# An antibody Fv against the DNA repair protein AdaA

The starting design was an antibody Fv set against a largely helical face of AdaA, a bacterial transcriptional activator and DNA repair enzyme.

Target sequence: MLIKHRMTRKAFPKIYLYRRIVYAKLFIDNHYDEKIDLDNIADAAFFSRFHFIRLFHAVYKKTPHQHLSFVRIEKAKLLLTSGLSVSQVCYAVGFESASSFAGLFKRLTGQNPSVYQKDQHKRLTDIAKTPLKYIPNCFAEKKGWR

Starting design: VH: QVQLQQSDAELVKPGASVKISCKASGYSFDSRNTHWAKQKPEQGLEWIGYINPSRGYTKYNEKFKGKATLTADKSSSTAYMQLNSLTSEDSAVYFCKRRVFDHWGQGTTLTVSS VL: DIQMTQSPASLSVSVGETVTITCRASENVLFQVAWYQQKQGKSPQLLVYAADDLADGVPSRFSGSGSGTQYSLKINSLQSEDFGSYYCQHNWRMSETFGGGTRLEIK

Predicted structure:
Amino acid sequence: MLIKHRMTRKAFPKIYLYRRIVYAKLFIDNHYDEKIDLDNIADAAFFSRFHFIRLFHAVYKKTPHQHLSFVRIEKAKLLLTSGLSVSQVCYAVGFESASSFAGLFKRLTGQNPSVYQKDQHKRLTDIAKTPLKYIPNCFAEKKGWR
Amino acid sequence: QVQLQQSDAELVKPGASVKISCKASGYSFDSRNTHWAKQKPEQGLEWIGYINPSRGYTKYNEKFKGKATLTADKSSSTAYMQLNSLTSEDSAVYFCKRRVFDHWGQGTTLTVSS
Amino acid sequence: DIQMTQSPASLSVSVGETVTITCRASENVLFQVAWYQQKQGKSPQLLVYAADDLADGVPSRFSGSGSGTQYSLKINSLQSEDFGSYYCQHNWRMSETFGGGTRLEIK
Repeated sequence: MLIKHRMTRKAFPKIYLYRRIVYAKLFIDNHYDEKIDLDNIADAAFFSRFHFIRLFHAVYKKTPHQHLSFVRIEKAKLLLTSGLSVSQVCYAVGFESASSFAGLFKRLTGQNPSVYQKDQHKRLTDIAKTPLKYIPNCFAEKKGWR
Repeated sequence: QVQLQQSDAELVKPGASVKISCKASGYSFDSRNTHWAKQKPEQGLEWIGYINPSRGYTKYNEKFKGKATLTADKSSSTAYMQLNSLTSEDSAVYFCKRRVFDHWGQGTTLTVSS
Repeated sequence: DIQMTQSPASLSVSVGETVTITCRASENVLFQVAWYQQKQGKSPQLLVYAADDLADGVPSRFSGSGSGTQYSLKINSLQSEDFGSYYCQHNWRMSETFGGGTRLEIK
């Protein structure tokens, strides 16, 4: 009993800390579209705010806010090809301001959301009309299409 | 020391409204969501919703939309829940709580009686 | 929203027995499950959080387990002070849905 309890306590702190950080990352991934802040995320990990930021960065090489921003923009890229307006996408991924969304989107992708959407629509139209342009050359050569 | 102090029990008539308070101390009220739950005798606990005092936004269980309105006063560190158009089905104990490492208020008993 | 189905609704058991209470979530709640004990006329008291972590001051005869949609609370070697009501809760999706509860009574 006592020996088992000591071994559990030694493994528990390490496993417990990293498991809590994974829980926080999963919380961000699944609540990106809600009005969440650092305190909400830290609460999901059962940590104080300061300790949480350090551990999260150690594990994921990003702050919790940086990860939230990344997830939101990655989801926005997908939604911009779905027929939603830029404004609808902005609010669908959890932004309260179109200017904040556009600024972050441009910083992370290099393009304004509207330009990105137009380029993706053109790409999808081009794939439908000239699919060989987008098939990897090695695969197309194997099939005799090139 | 975290403490959530709720207002006293209420006895009200059907059709009335009531406002239950939850005064917080020992933590940063502005930076934490305050949640509310309902407990009828022998029927368990139901989550009502939460309020974020710093941003003023709320989320409600669909069952309580239109019944409950959540507000907060940052200057007094007090959360409020207003219940409208009361019926006997609203007779219950109502709790406020802070999420995670939970501190619960002591509960406020509401009795709706003709 | 997410439903928590708790079973059994009641148990009649003797001191010294082992009890298991289960909760099924309607979707994956990723270990964000808490267990509470409530004595009559009192506020609920936290027993377990994050599915399997004991709250401070909770005896080691209590344990939580589970993953995905299936979670359990186990009470080994039941003591007289353990009788009362038990509730599971998810704290996923910024909401806090509770299970229907389990009354644990002396046989």

All structures here were modeled, and the binding outcomes are predictions from those models rather than measurements. The prefixes H: and L: mark the heavy and light chains, each numbered sequentially; unprefixed residues belong to the target.

The light chain lay along the helix bearing Arg19, Tyr23 and Phe27, while H:Val100, L:Tyr49 and L:Ala50 surrounded Phe46. H:Arg32 formed salt bridges with Asp39 and Asp43. Each mutant was compared with the parent sequence, meaning the best design so far.

## The light-chain loops

The first mutant combined H:Ser31→Ala, L:Leu30→Ile and L:Trp92→Tyr. The serine had grazed Asp39, the leucine had met Leu26, and the tryptophan had covered Phe27, Asn30 and His31. With these mutations, predicted binding came out weaker than the parent's. No reliable pose emerged, so any explanation is tentative, but tyrosine may have been too small for that patch.

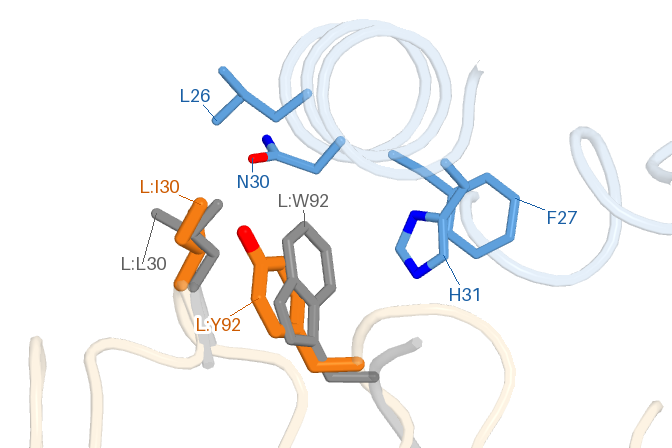
L:Trp92→Tyr and L:Leu30→Ile overlaid on the parent's pose near Leu26, Phe27, Asn30 and His31, with old side chains gray, new ones orange and target residues blue. Only one of the repeated predictions is pictured each time, with dashes for its possible hydrogen bonds; some don't hold up in repeat predictions, and the text doesn't count them.

Next came L:Phe31→His, L:Asp53→Glu and L:Asn91→His. The phenylalanine had rested against Tyr23, the aspartate had brushed Tyr16 and Arg19, and the asparagine had lacked a steady partner. The predicted effect on binding was positive, and this mutant became the parent. L:His31 added a hydrogen bond to Tyr23, L:His91 met Phe46, and L:Glu53 formed salt bridges with Arg19 and Arg20, probably thanks to its longer reach. Any of the three could have contributed.

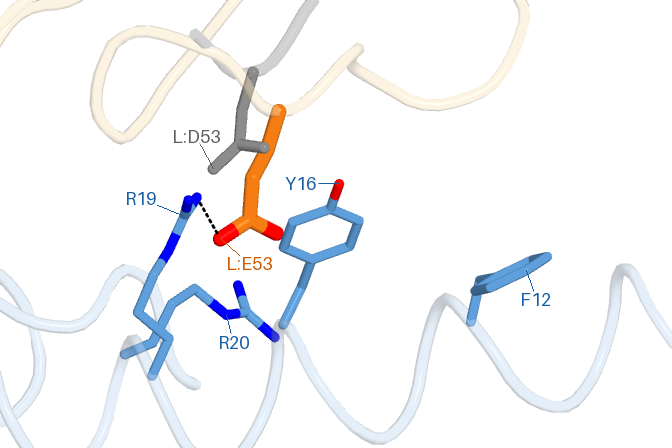
L:Asp53→Glu beside Tyr16, Arg19 and Arg20.

H:Phe29→Ser, L:Arg93→Ser and L:Glu96→Arg followed. Of the old residues, only the arginine had touched the target, faintly, at His31 and Glu34. By the model's reckoning, this was a far stronger binder, and all three mutations were kept. The new side chains made little contact, but H:Asn33 gained a hydrogen bond to Asp43, and H:Tyr50 and H:Asn52 bonded to Asn40. Reversing the charge at L:96, near Asp43, may have let the Fv settle more closely.

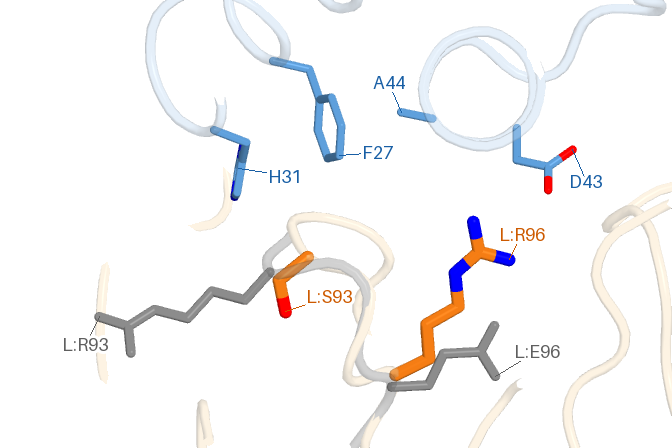
L:Arg93→Ser and L:Glu96→Arg with Phe27, His31, Asp43 and Ala44.

## The charged contacts

Another mutant carried H:Arg55→Lys, H:Val100→Arg and L:Glu53→Ala. The arginine had touched Asp37 and paired with Glu96, the valine had met Phe46, and the glutamate had engaged Arg9, Arg19 and Arg20. The computed verdict was a large loss. The salt bridges at both positions vanished, H:Arg100 met Phe47 instead, and H:Phe101 and L:Ala50 lost Phe46. Both charge pairing and hydrophobic packing appeared to suffer.

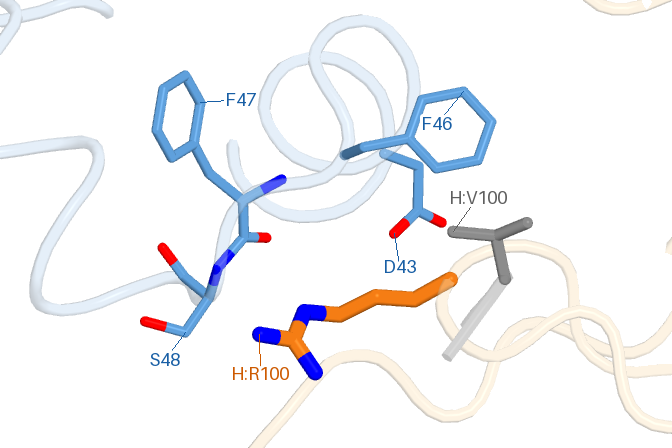
H:Val100→Arg near Asp43, Phe46, Phe47 and Ser48.

H:Asn33→Lys, L:Asp52→Ser and L:Arg96→His replaced, respectively, a hydrogen-bond partner of Asp43, a partner of Arg9 and Arg19, and a loose neighbor of Asp43 and Ala44. Following these mutations, the Fv was expected to bind much less tightly. H:Lys33 formed a salt bridge with Asp43, but both light-chain positions lost contact, and the heavy chain's bonds to Asn40 disappeared. One new ion pair apparently could not compensate.

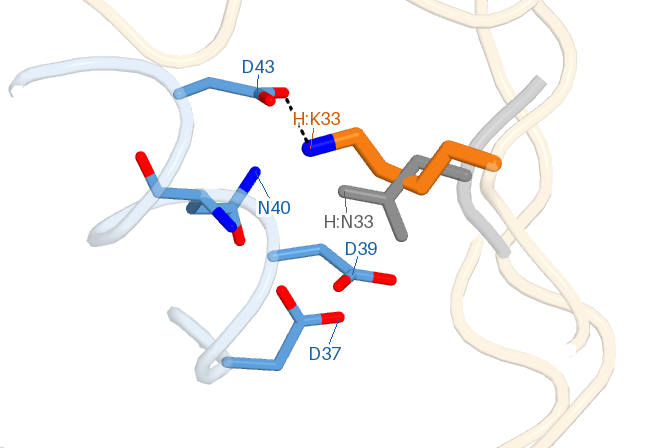
H:Asn33→Lys among Asp37, Asp39, Asn40 and Asp43.

## Around Phe46

In the mutant with H:Arg99→Lys, H:Phe101→Tyr and L:Trp92→Pro, the old arginine had skimmed Asp43 and Ser48, the phenylalanine had met Phe46, and the tryptophan had spanned Leu26, Phe27, Asn30 and His31. This combination sharply worsened predicted binding. The model could not place it with confidence, as with the earlier L:Trp92 replacement, suggesting that the large ring mattered.

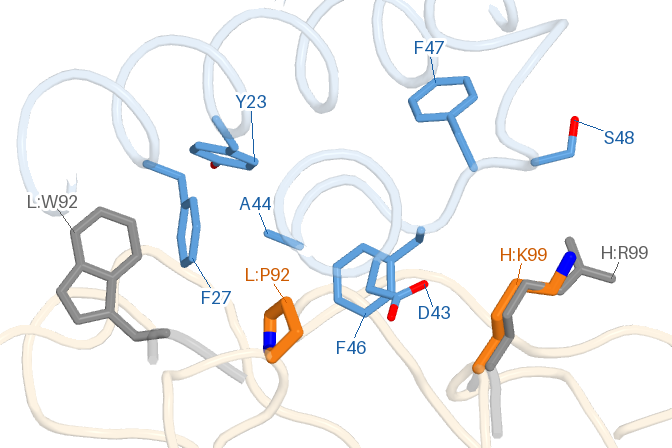
L:Trp92→Pro and H:Arg99→Lys overlaid on the parent's pose, with Tyr23, Phe27, Asp43 and Phe46.

H:Lys59→Asn altered a faint contact with Glu34, while H:Phe101→Glu and L:Ala50→Tyr changed two neighbors of Phe46. With these, modeled binding came out far weaker. L:Tyr50 reached Arg20, Tyr23 and Phe46 and bonded to the backbone of Ala44 and Ala45, but the heavy chain's hydrogen bonds rearranged. The bulky ring may have shifted the Fv, and H:Glu101 put a presumably costly charge against Phe46.

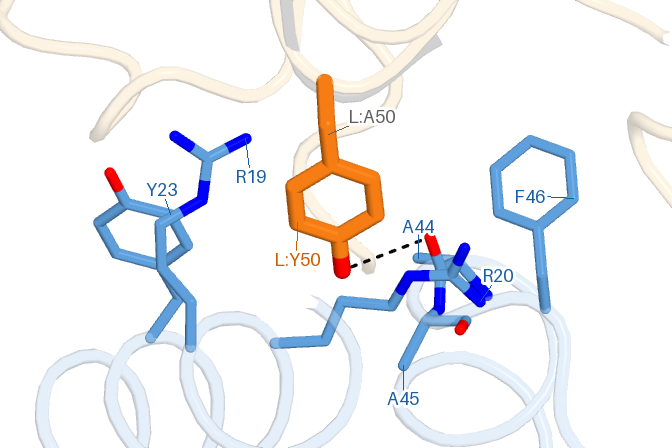
L:Ala50→Tyr amid Arg20, Tyr23, Ala44, Ala45 and Phe46.

## The Lys35 loop and the surface by Ala44

H:Ser31→Gly, H:Tyr57→Trp and L:Gln32→Ala came next. The serine had grazed Asp39, the tyrosine had lain against Lys35 and Ile36 while bonding to Glu96, and the glutamine had touched Tyr23 and Phe46. The predicted effect was about neutral, and the parent stayed. H:Trp57 extended the packing to Asp37, perhaps offsetting the reduced contact of L:Ala32 and lost hydrogen bonds to Glu96, Asp43 and Asn40.

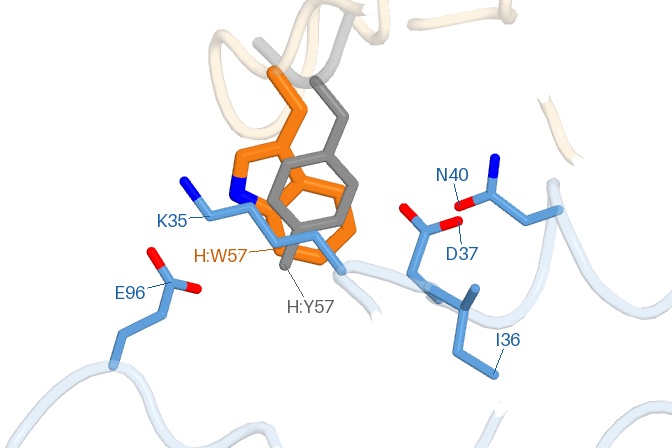
H:Tyr57→Trp with Lys35, Ile36, Asp37 and Glu96.

L:His31→Arg, L:Gln32→Ser and L:Ser93→Lys changed the histidine bonded to Tyr23, that same glutamine, and a serine loosely adjoining Phe27 and His31. The model judged this a weaker binder than the parent. L:Ser32 bonded to the Ala44 backbone, but L:Arg31 gave up the Tyr23 hydrogen bond and approached Arg19, where like charges probably repelled. L:Glu53 also lost Arg20.

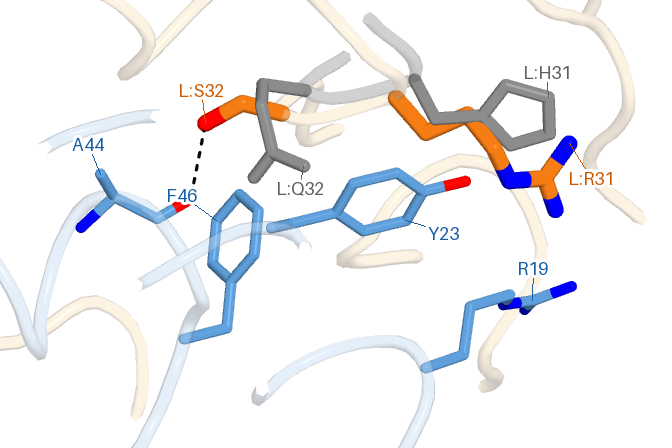
L:His31→Arg and L:Gln32→Ser near Arg19, Tyr23, Ala44 and Phe46.

H:Asn33→Leu, H:Arg99→Ser and L:Gln32→Met replaced the asparagine bonded to Asp43, the arginine skimming Asp43 and Ser48, and the glutamine against Tyr23 and Phe46. The computed verdict was a gain, making this the new parent. H:Leu33 nestled against Asp39, Asn40 and Asp43, L:Met32 fitted against Tyr23, Ala44 and Ala45, and H:Ser99 made no lasting contact. H:His35 bonded to Asp43 and L:His91 to its backbone. Nonpolar packing may have improved while histidines met the polar needs.

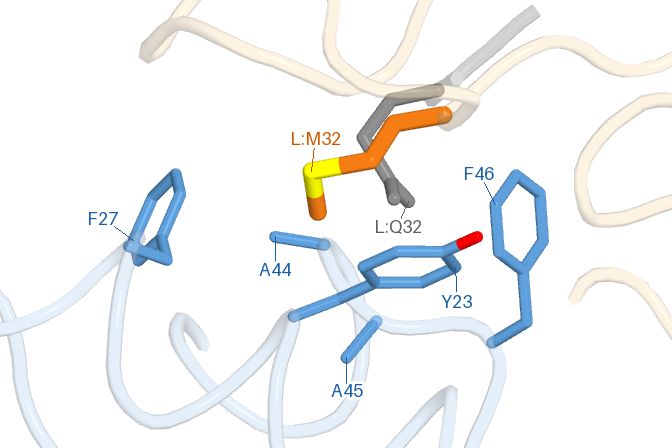
L:Gln32→Met among Tyr23, Ala44, Ala45 and Phe46.

## The flanks of the interface

H:Tyr57→Gln, L:Glu53→Gln and L:His91→Met altered the tyrosine on the Lys35 loop, the glutamate pairing with Arg19 and Arg20, and the histidine bonded to the Asp43 and Ala44 backbone. After these mutations, the Fv was expected to bind less tightly. H:Gln57 kept only a bond to the Lys35 backbone, L:Gln53 lost both salt bridges, and L:Met91 retained packing without hydrogen bonds. Each loss was a plausible cause.

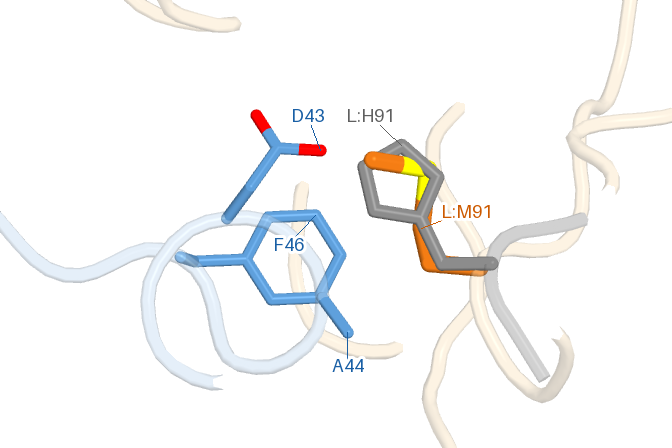
L:His91→Met beside Asp43, Ala44 and Phe46.

H:Tyr57→Asp revisited that tyrosine, together with H:Phe101→Leu, beside Phe46, and L:Met94→Ile, where methionine had reached Phe27, His31, Glu34 and Ile36. This set worsened predicted binding. H:Asp57 paired with Lys35 but sat near the like-charged Asp37, H:Leu101 only brushed Phe46, and L:Ile94 kept just Glu34 and Ile36. Removing two aromatic rings probably sacrificed useful packing.

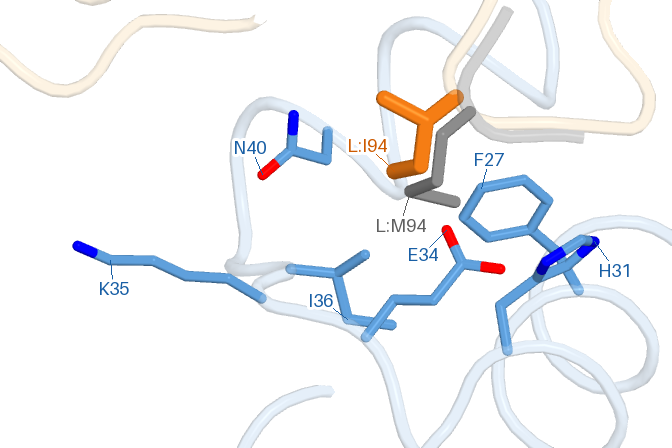
L:Met94→Ile with Phe27, His31, Glu34 and Ile36.

H:His35→Leu, H:Tyr57→Leu and L:Glu53→Asp changed the partners of Asp43, the Lys35 loop, and Arg19 and Arg20, respectively. With them, computed binding came out weaker than the parent's. H:Leu35 lost contact, H:Leu57 met only Asp37, and L:Asp53 paired with Arg9 and Arg19 but missed Arg20. Keeping the charge at L:53 seemed insufficient without the length, though the other mutations could share the blame.

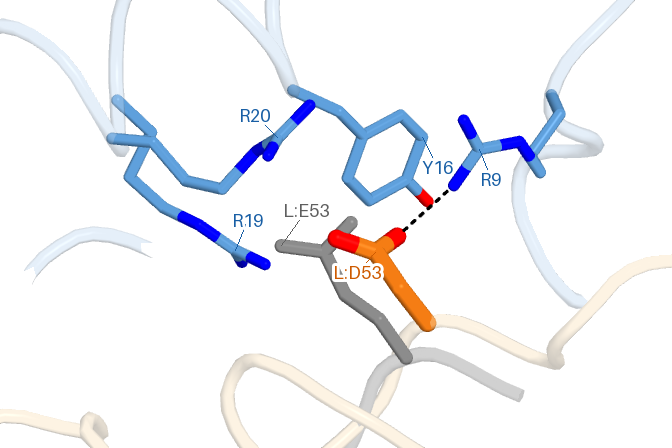
L:Glu53→Asp near Arg9, Tyr16, Arg19 and Arg20.

L:Leu30→Asn and L:Val33→Ile changed residues at the fringes of Tyr23 and Leu26, and of Phe46, while L:Met94→Ile again replaced the methionine stretching from Phe27 to Ile36. The predicted effect was about neutral, so the parent stayed. The first two positions remained marginal, and L:Ile94 again lost Phe27 and His31. That apparent tolerance suggested the earlier L:Ile94 mutant had suffered mainly from its heavy-chain mutations.

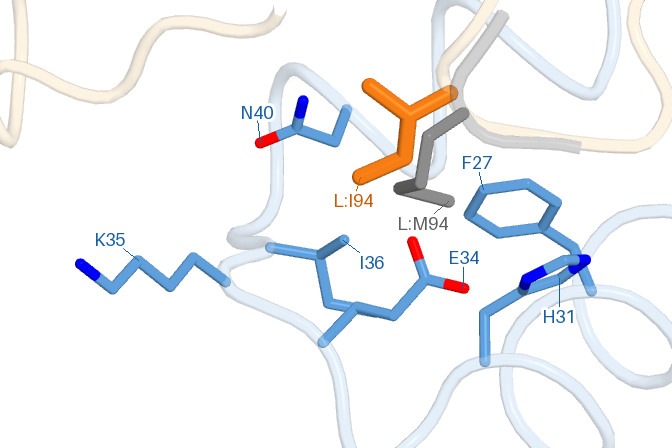
L:Met94→Ile shown with Phe27, His31, Glu34 and Ile36.

## What AdaA wants from a binder

The best design was the parent established by H:Asn33→Leu, H:Arg99→Ser and L:Gln32→Met. It also carried H:Phe29→Ser, L:Phe31→His, L:Asp53→Glu, L:Asn91→His, L:Arg93→Ser and L:Glu96→Arg. It had a confidently modeled interface and far better predicted binding than the start.

Final design: VH: QVQLQQSDAELVKPGASVKISCKASGYSSDSRLTHWAKQKPEQGLEWIGYINPSRGYTKYNEKFKGKATLTADKSSSTAYMQLNSLTSEDSAVYFCKRSVFDHWGQGTTLTVSS VL: DIQMTQSPASLSVSVGETVTITCRASENVLHMVAWYQQKQGKSPQLLVYAADELADGVPSRFSGSGSGTQYSLKINSLQSEDFGSYYCQHHWSMSRTFGGGTRLEIK

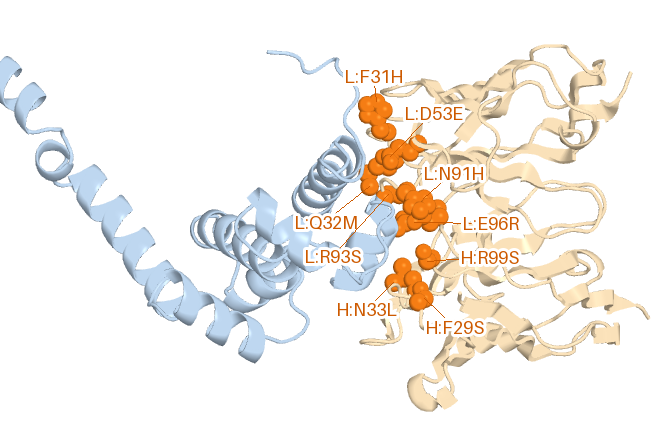
The final complex, with the target pale blue, the binder pale orange and side chains that differ from the start as orange spheres.

Because mutations came in groups, the preferences at single positions remain inferences. The predictions favored a nonpolar enclosure for Phe46, built from H:Val100, H:Phe101, L:Tyr49 and a small L:Ala50. They also favored tryptophan at L:92 over Phe27, methionine at L:32 against Tyr23 and Ala44, and an aromatic ring at H:57 on the Lys35 loop.

Around this packing, the models preferred aspartate at L:52 and the longer glutamate at L:53, facing Arg19 and Arg20. Asp43 was best served by leucine at H:33, histidines at H:35 and L:91, and arginine at L:96, which formed a salt bridge with it in the final model. Histidine at L:31 suited Tyr23, while L:30, L:33 and L:94 tolerated the modest changes made together there.

The predictions argued against charge or extra bulk beside Phe46, positive charge near Arg19, shortening or neutralizing L:Glu53, and giving up the large rings at L:92 and H:57.